# Nanobody mutations against a gamma-butyrobetaine hydroxylase-like domain

The target is a gamma-butyrobetaine hydroxylase-like N-terminal domain-containing protein from Pseudoalteromonadaceae.

Target sequence: MYIVTKLHYHRKSKKLDIVFDDGLECSLTSEFLRTHSPSAQVQGHGTGMKLVLNKQHVAITKLEPVGHYAVRLSFDDGHNSGLYSWQYLRTLSTDHDTLWESYQQRVQEHNETEHTVPIKFVP

Starting nanobody, numbered sequentially along the chain: QVQLVEYGGGSVQAGGYLRLSCVASGSIDSSYALGWYRQAPGKERELVASILSPSDIDYADSVKGRFTISRDNAKNTVYLQMNSLKPEDTAVYYCAALNVVSPGFQYWGQGTQVTVSS

The predicted pose of the binder on its target:
């Protein structure tokens, strides 16, 4: 079980630096954290991760430790219901590249659907 | 998967009290942190109280000394005793569950309305 030993938010770069008890260090953007929030409003119940769009400029406004196991992140878009456990932050850190690529692919597919005229409307 | 249902919301006068309960489907053991959040109209959803164990409890500063969170794992239930209620406590209160041993998502209840009249 991993324990986060340091959290440091850089307001200008909008990145959260995380240090774990095994020495792993990671820097995660506010956009990545926001789009992968563990809240039901982002993650959906039992059907996969909800697609959250247009968060390129979002910033974290507040970090609140919760017990000894999580941090609550508040964002300047009003989202603040996500409770990021140390285990979830570890997964976001180790799987970042895969999760980010998957998210970007979902955004691309969404944008293509919004710009495509379905052939079924041309009899 | 965990489903949560809140009970005990309602309307009271300032200075009054209410007790909320939240019943979970399935077994909730010591790997789950349970909590209460609230959201007033036009405001962000805020953490009210969280409990992992009797020695690991967090309260928002605005409710310290007035609210008490507790849990009964045998009944799959988390409680919020709300005393000395104020109009600013008016909100929809949501129960939440989070597994802290494995990575994962939060589970949420549907919410219950608490209204405190001045």
């Amino acid at each position: 079980m991993y324990i986060v030993t340091k959290l440091h938010y850089h307001r200008k770069s909008k990145k959260l630096d995380i240090v774990f008890d095994d020495g792993l260090e990671c820097s995660l953007t506010s956009e990545f954290l926001r789009t992968h929030s563990p809240s039901a409003q982002v993650q959906g119940h039992g059907t996969g991760m909800k697609l959250v769009l247009n968060k390129q400029h979002v910033a974290i406004t507040k970090l609140e430790p919760v017990g000894h196991y999580a941090v609550r992140l508040s964002f300047d878009d009003g989202h603040n219901s996500g409770l990021y456990s140390w285990q979830y932050l570890r997964t976001l850190s180790t799987d970042h590249d895969t999760l980010w690529e998957s998210y970007q692919q979902r955004v691309q597919e969404h944008n293509e659907t919004e710009h495509t005229v379905p052939i079924k409307f041309v009899p | 998967q965990v489903q949560l249902v809140e009970y005990g919301g309602g309307s009271v006068q300032a200075g009054g009290y209410l007790r909320l309960s939240c019943v979970a489907s399935g077994s909730i053991d010591s790997s789950y942190a349970l909590g209460w959040y609230r959201q007033a109209p036009g405001k962000e959803r805020e953490l009210v109280a969280s409990i992992l164990s009797p020695s690991d409890i967090d309260y928002a500063d605005s409710v310290k000394g007035r609210f008490t969170i507790s849990r009964d794992n045998a009944k799959n239930t988390v409680y919020l005793q709300m005393n000395s209620l104020k109009p600013e406590d008016t909100a929809v209160y949501y129960c939440a569950a989070l597994n802290v041993v494995s990575p994962g998502f939060q589970y949420w209840g549907q919410g219950t309305q608490v209204t405190v009249s001045s």

All structures here were predicted, and every binding outcome was computed from them rather than measured.

## Contacts across the three CDRs

The first mutant had tyrosine in place of Phe105 in CDR3, and predicted binding was weaker. Phenylalanine had rested against the target's Pro38, Gln43 and Tyr88, whereas tyrosine made no lasting contact, perhaps because its hydroxyl fitted poorly there. The starting design remained the parent, the best design so far.

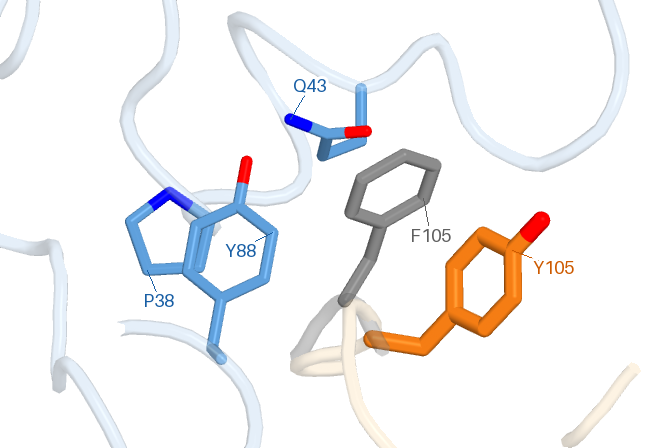
Tyrosine in place of Phe105 beside Pro38, Gln43 and Tyr88, with the old side chain gray, the new one orange and target residues blue. Here and below, any dashes link polar atoms that lie close in one sampled model; the text counts only contacts that most of the models share.

With glutamate in place of Asp56 in CDR2, the modelled interface improved. Aspartate had lain against the target's Gly67 and Tyr69. Glutamate instead packed against His68 and hydrogen-bonded to its backbone and side chain, suggesting that the extra methylene brought the carboxylate within reach. This mutant became the parent.

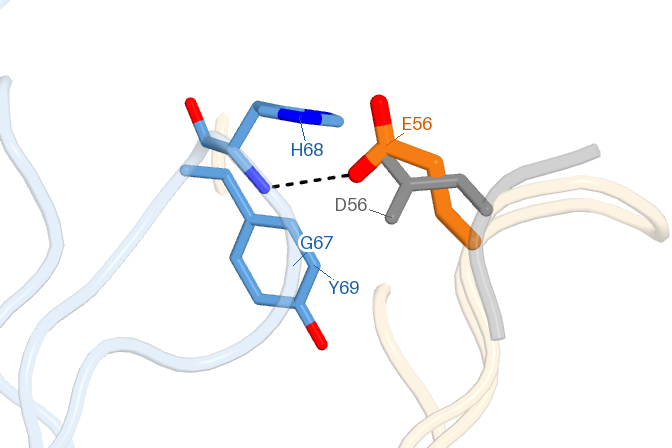
Glutamate in place of Asp56, with target Gly67, His68 and Tyr69.

Proline in place of Ser102 in CDR3 was expected to hurt greatly. Serine had only grazed the target's Gln87, and proline met it more fully, but framework contacts rearranged, with binder Tyr37 leaving target Ser81. Proline's rigid backbone may have reshaped the loop.

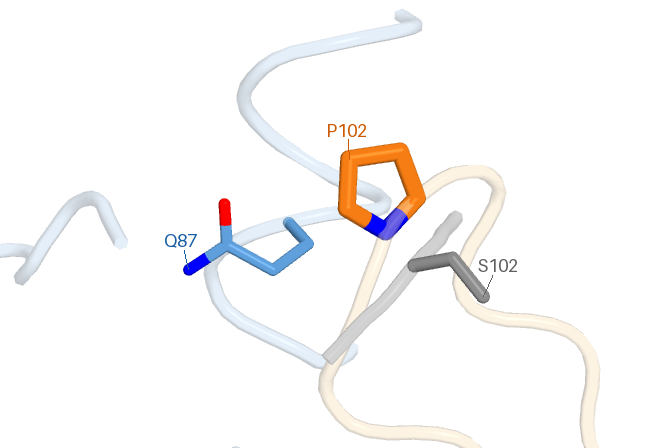
Proline in place of Ser102, with target Gln87.

Leucine in place of Ala33 in CDR1 had a strongly negative predicted effect. Both residues touched the target's Tyr69, but the mutant lost the hydrogen bond from binder Ser50 to that tyrosine, along with the packing of Glu56 and Asp58 against the target. The larger side chain probably crowded Tyr69 and displaced CDR2.

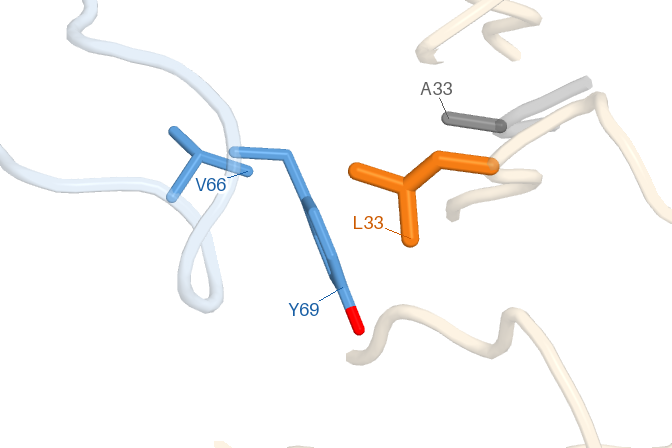
Leucine in place of Ala33, with target Val66 and Tyr69.

## The base of CDR3

Predicted binding was much weaker with valine in place of Leu98. Leucine had packed against the target's Leu83, which the shorter valine scarcely reached. Binder Phe105 also lost its contacts with target Pro38 and Met49.

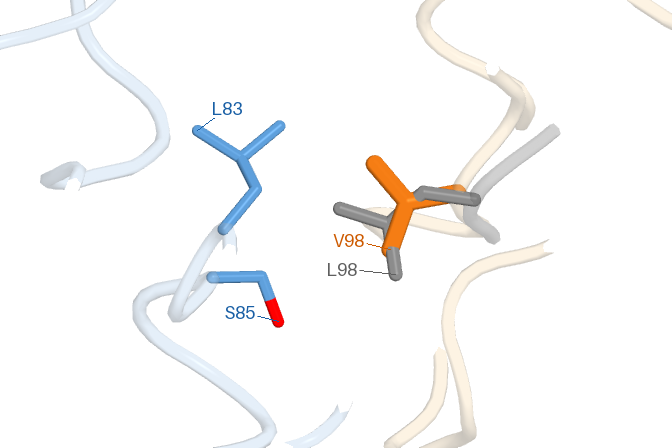
Valine in place of Leu98, with target Leu83 and Ser85.

Glutamate in place of Leu98 was also expected to hurt badly, and the complex could not be modelled with confidence. Glutamate has the length that valine lacks, but burying its charge against the target's nonpolar Leu83 would probably be costly.

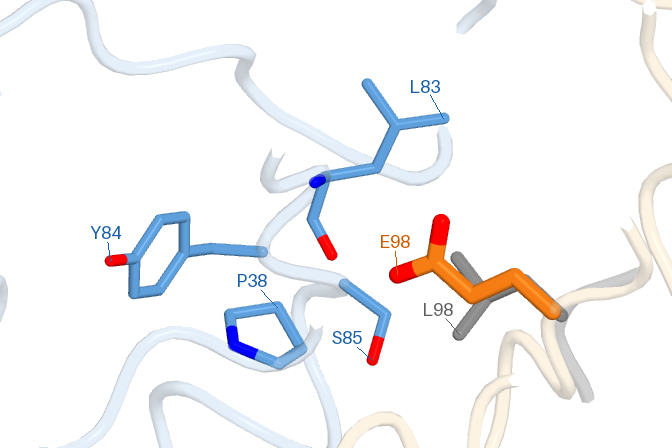
Glutamate in place of Leu98, laid onto the parent's pose, with target Pro38, Leu83, Tyr84 and Ser85.

## CDR2 along Val66 to Tyr69

With valine in place of Leu52, the modelled interface deteriorated sharply and no reliable arrangement emerged. Leucine had lain against the target's Tyr69. Valine is also hydrophobic, so its shorter reach or its branching near the backbone was the likelier problem.

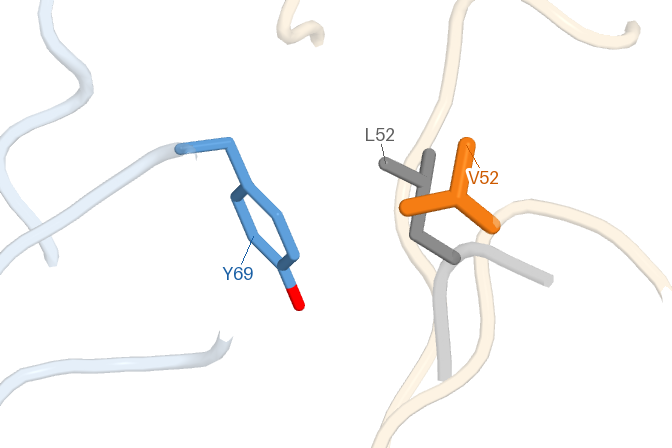
Valine in place of Leu52, with target Tyr69.

The predicted effect of leucine in place of Asp58 was strongly negative, leaving the binder's placement uncertain. Aspartate had touched the target's Val66 and hydrogen-bonded to the backbone of Gly67. Leucine is similar in shape but has no side-chain oxygen to accept that bond.

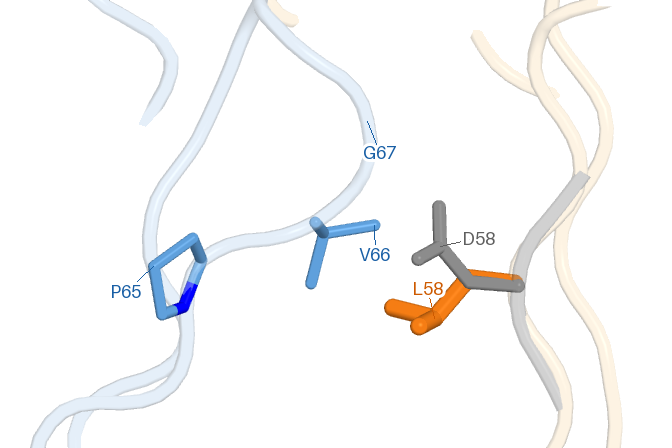
Leucine in place of Asp58, laid onto the parent's pose, with target Pro65, Val66 and Gly67.

Lysine in place of Asp58 likewise made predicted binding far weaker, with no dependable model. Its long, positive side chain donates hydrogen bonds rather than accepting them. Both substitutions thus pointed to a need for a short acceptor beside the target's Gly67.

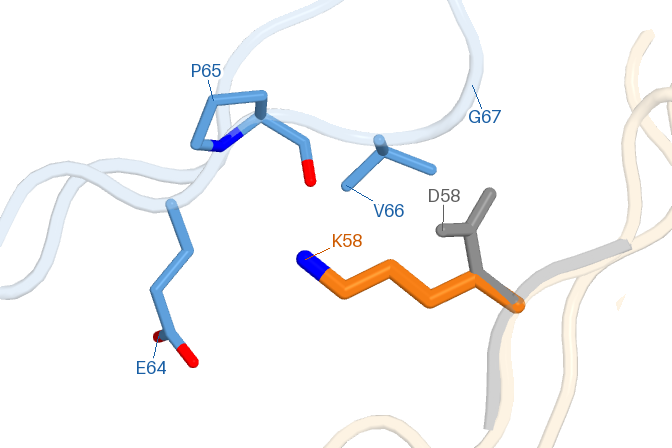
Lysine in place of Asp58, laid onto the parent's pose, with target Glu64, Pro65, Val66 and Gly67.

## CDR3 and CDR2 side chains

Tyrosine in place of Val101 in CDR3 was expected to hurt. It kept valine's contact with the target's Met1, but binder Pro103 left target Tyr88, and binder Gln106 lost its hydrogen bond to Ser81 and its contact with Gly82. The bulky ring may have shifted the rest of the loop.

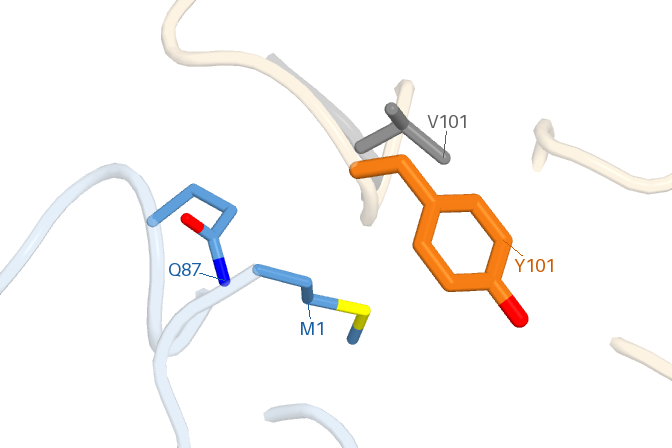
Tyrosine in place of Val101, with target Met1 and Gln87.

The modelled interface deteriorated greatly with aspartate in place of Leu98, and the binder's position was unresolved. Leucine's packing against target Leu83 apparently needed both reach and nonpolar character: valine lacked the first, glutamate the second, and aspartate both.

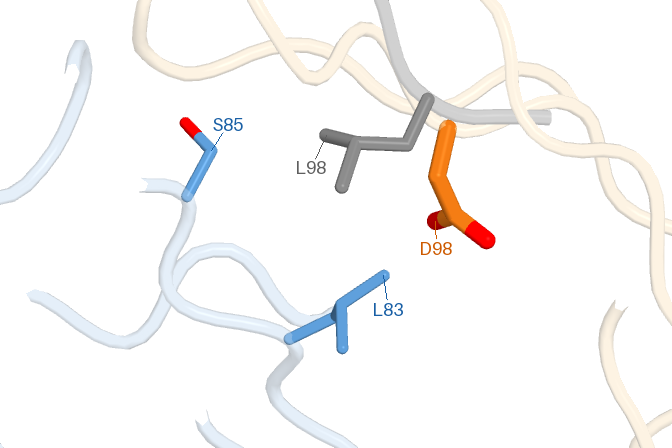
Aspartate in place of Leu98, with target Leu83 and Ser85.

Arginine in place of Glu56 gave much weaker predicted binding and no trustworthy complex. The mutation removed the carboxylate that had hydrogen-bonded to the target's His68. Since aspartate was tolerated and glutamate preferred, this site seemed to favor an acid of sufficient length.

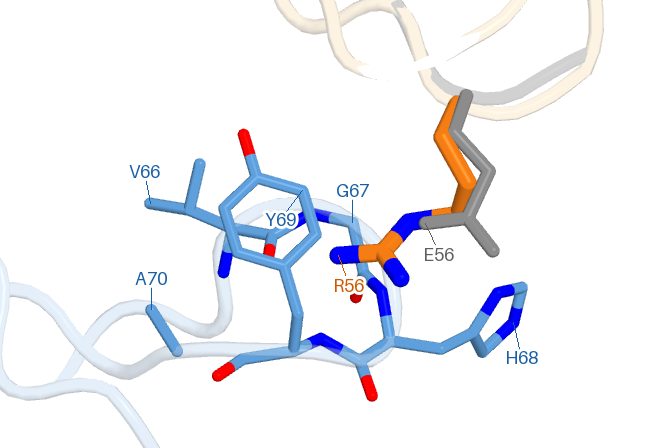
Arginine in place of Glu56, laid onto the parent's pose, with target Val66, Gly67, His68, Tyr69 and Ala70.

Isoleucine in place of Pro103 had a large negative predicted effect, and the docking became uncertain. Proline had nestled against Gln87, Tyr88 and Thr91 on a target helix. Its compact ring probably supplied both a close fit and a backbone constraint that isoleucine could not.

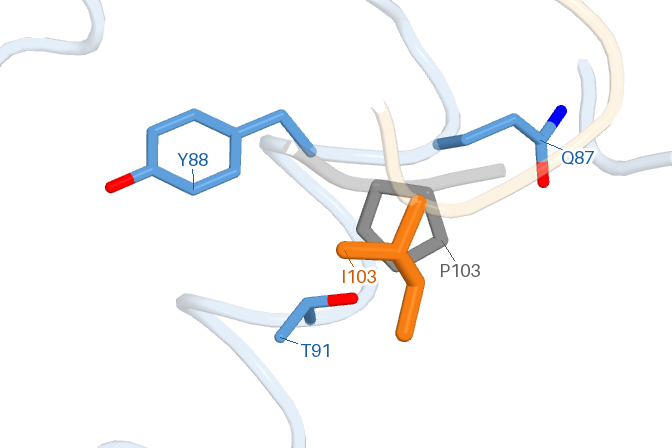
Isoleucine in place of Pro103, with target Gln87, Tyr88 and Thr91.

## CDR3 between Pro38 and Leu83

With asparagine in place of Gln106, predicted binding was stronger. Asparagine kept glutamine's backbone hydrogen bond with target Pro38, its bonds to the backbones of Ser81 and Leu83, and its packing against Leu83. It gave up contact with Ser39 and Gly82 but added a backbone-to-backbone bond with Ala40. The shorter amide may have drawn the loop closer, although contacts elsewhere also shifted. This mutant, still carrying Glu56, became the parent.

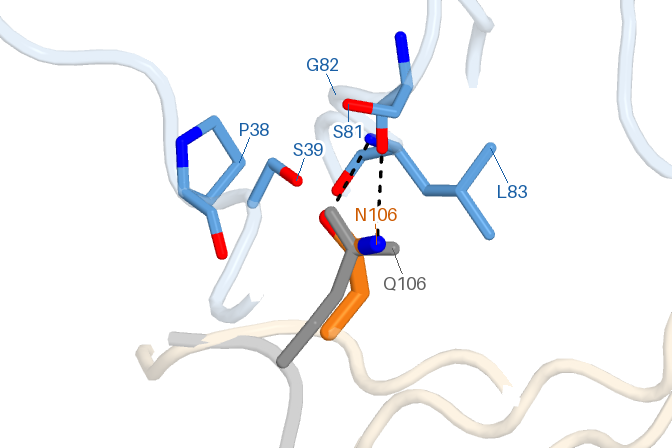
Asparagine in place of Gln106, with target Pro38, Ser39, Ser81, Gly82 and Leu83.

Alanine in place of Gly104 was expected to hurt severely, and it yielded no convincing model of the complex. Glycine had only brushed the target's Pro38 and Tyr88, so its value probably lay in its small size or backbone freedom.

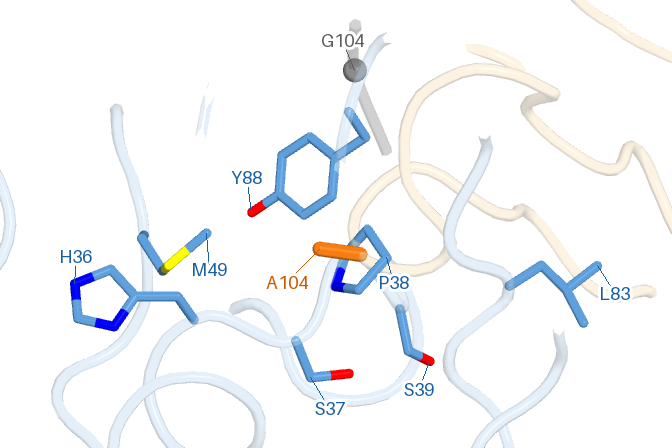
Alanine in place of Gly104, laid onto the parent's pose, with target His36, Ser37, Pro38, Ser39, Met49, Leu83 and Tyr88.

With leucine in place of Asn106, the modelled interface deteriorated drastically and the binder could not be placed reliably. Leucine lacks the amide shared by asparagine and glutamine, so the loss of hydrogen bonds to the target's Ser81 and Leu83 backbones was the likely cause.

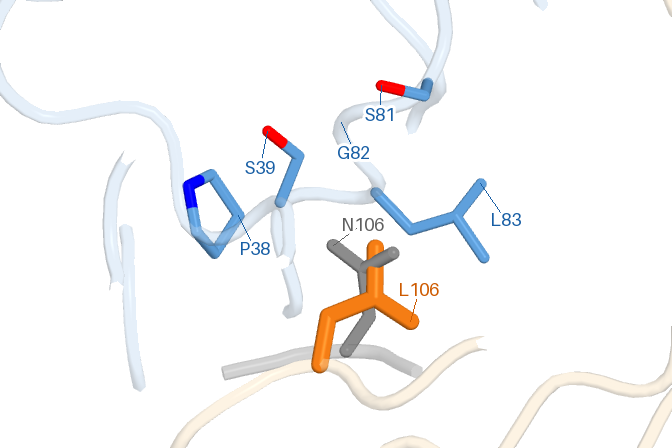
Leucine in place of Asn106, with target Pro38, Ser39, Ser81, Gly82 and Leu83.

Tyrosine in place of Gly104 made predicted binding far weaker, again without a credible arrangement. As with alanine, the added side chain may have crowded the target near Pro38 or prevented a turn that glycine allowed.

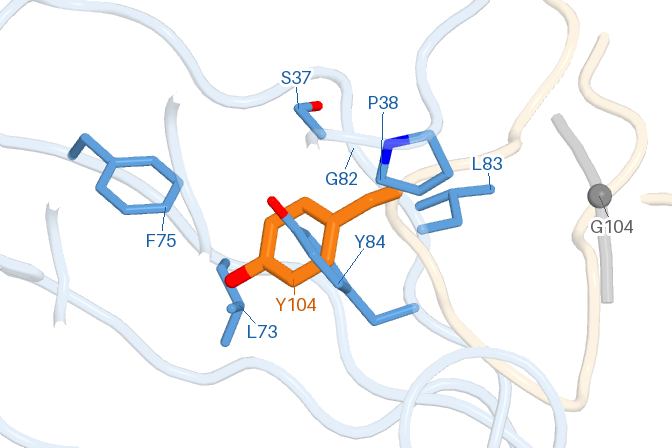
Tyrosine in place of Gly104, laid onto the parent's pose, with target Ser37, Pro38, Leu73, Phe75, Gly82, Leu83 and Tyr84.

## The interface as a whole

The best design carried glutamate in place of Asp56 and asparagine in place of Gln106. Its interface was modelled with confidence, and its predicted binding was much stronger than that of the starting nanobody.

Final sequence: QVQLVEYGGGSVQAGGYLRLSCVASGSIDSSYALGWYRQAPGKERELVASILSPSEIDYADSVKGRFTISRDNAKNTVYLQMNSLKPEDTAVYYCAALNVVSPGFNYWGQGTQVTVSS

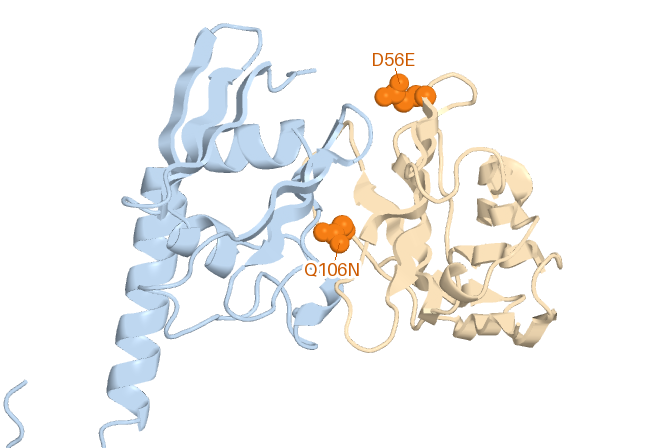
The final complex, with the target pale blue, the binder pale orange and the side chains that differ from the start as orange spheres.

Along the target's Gly67 to Tyr69, the predictions favored a small residue at binder position 33 and leucine at 52, which surrounded Tyr69 together with Ser50 and Val100. They favored glutamate at 56 and aspartate at 58, although the final model showed these acids packing against the target without their earlier hydrogen bonds.

In CDR3, the predictions favored leucine at 98 against target Leu83, proline at 103 against the helix, and phenylalanine at 105 against Pro38. Position 104 was best left as glycine, and 106 suited a short amide able to hydrogen-bond to the target's backbone.

They disfavored added bulk at binder positions 33, 101 and 104, shorter side chains at 52 and 98, acids at 98, and positive charge at 56 or 58. Leucine at the polar positions 58 and 106, proline at 102, isoleucine at 103 and tyrosine at 105 were also expected to weaken binding.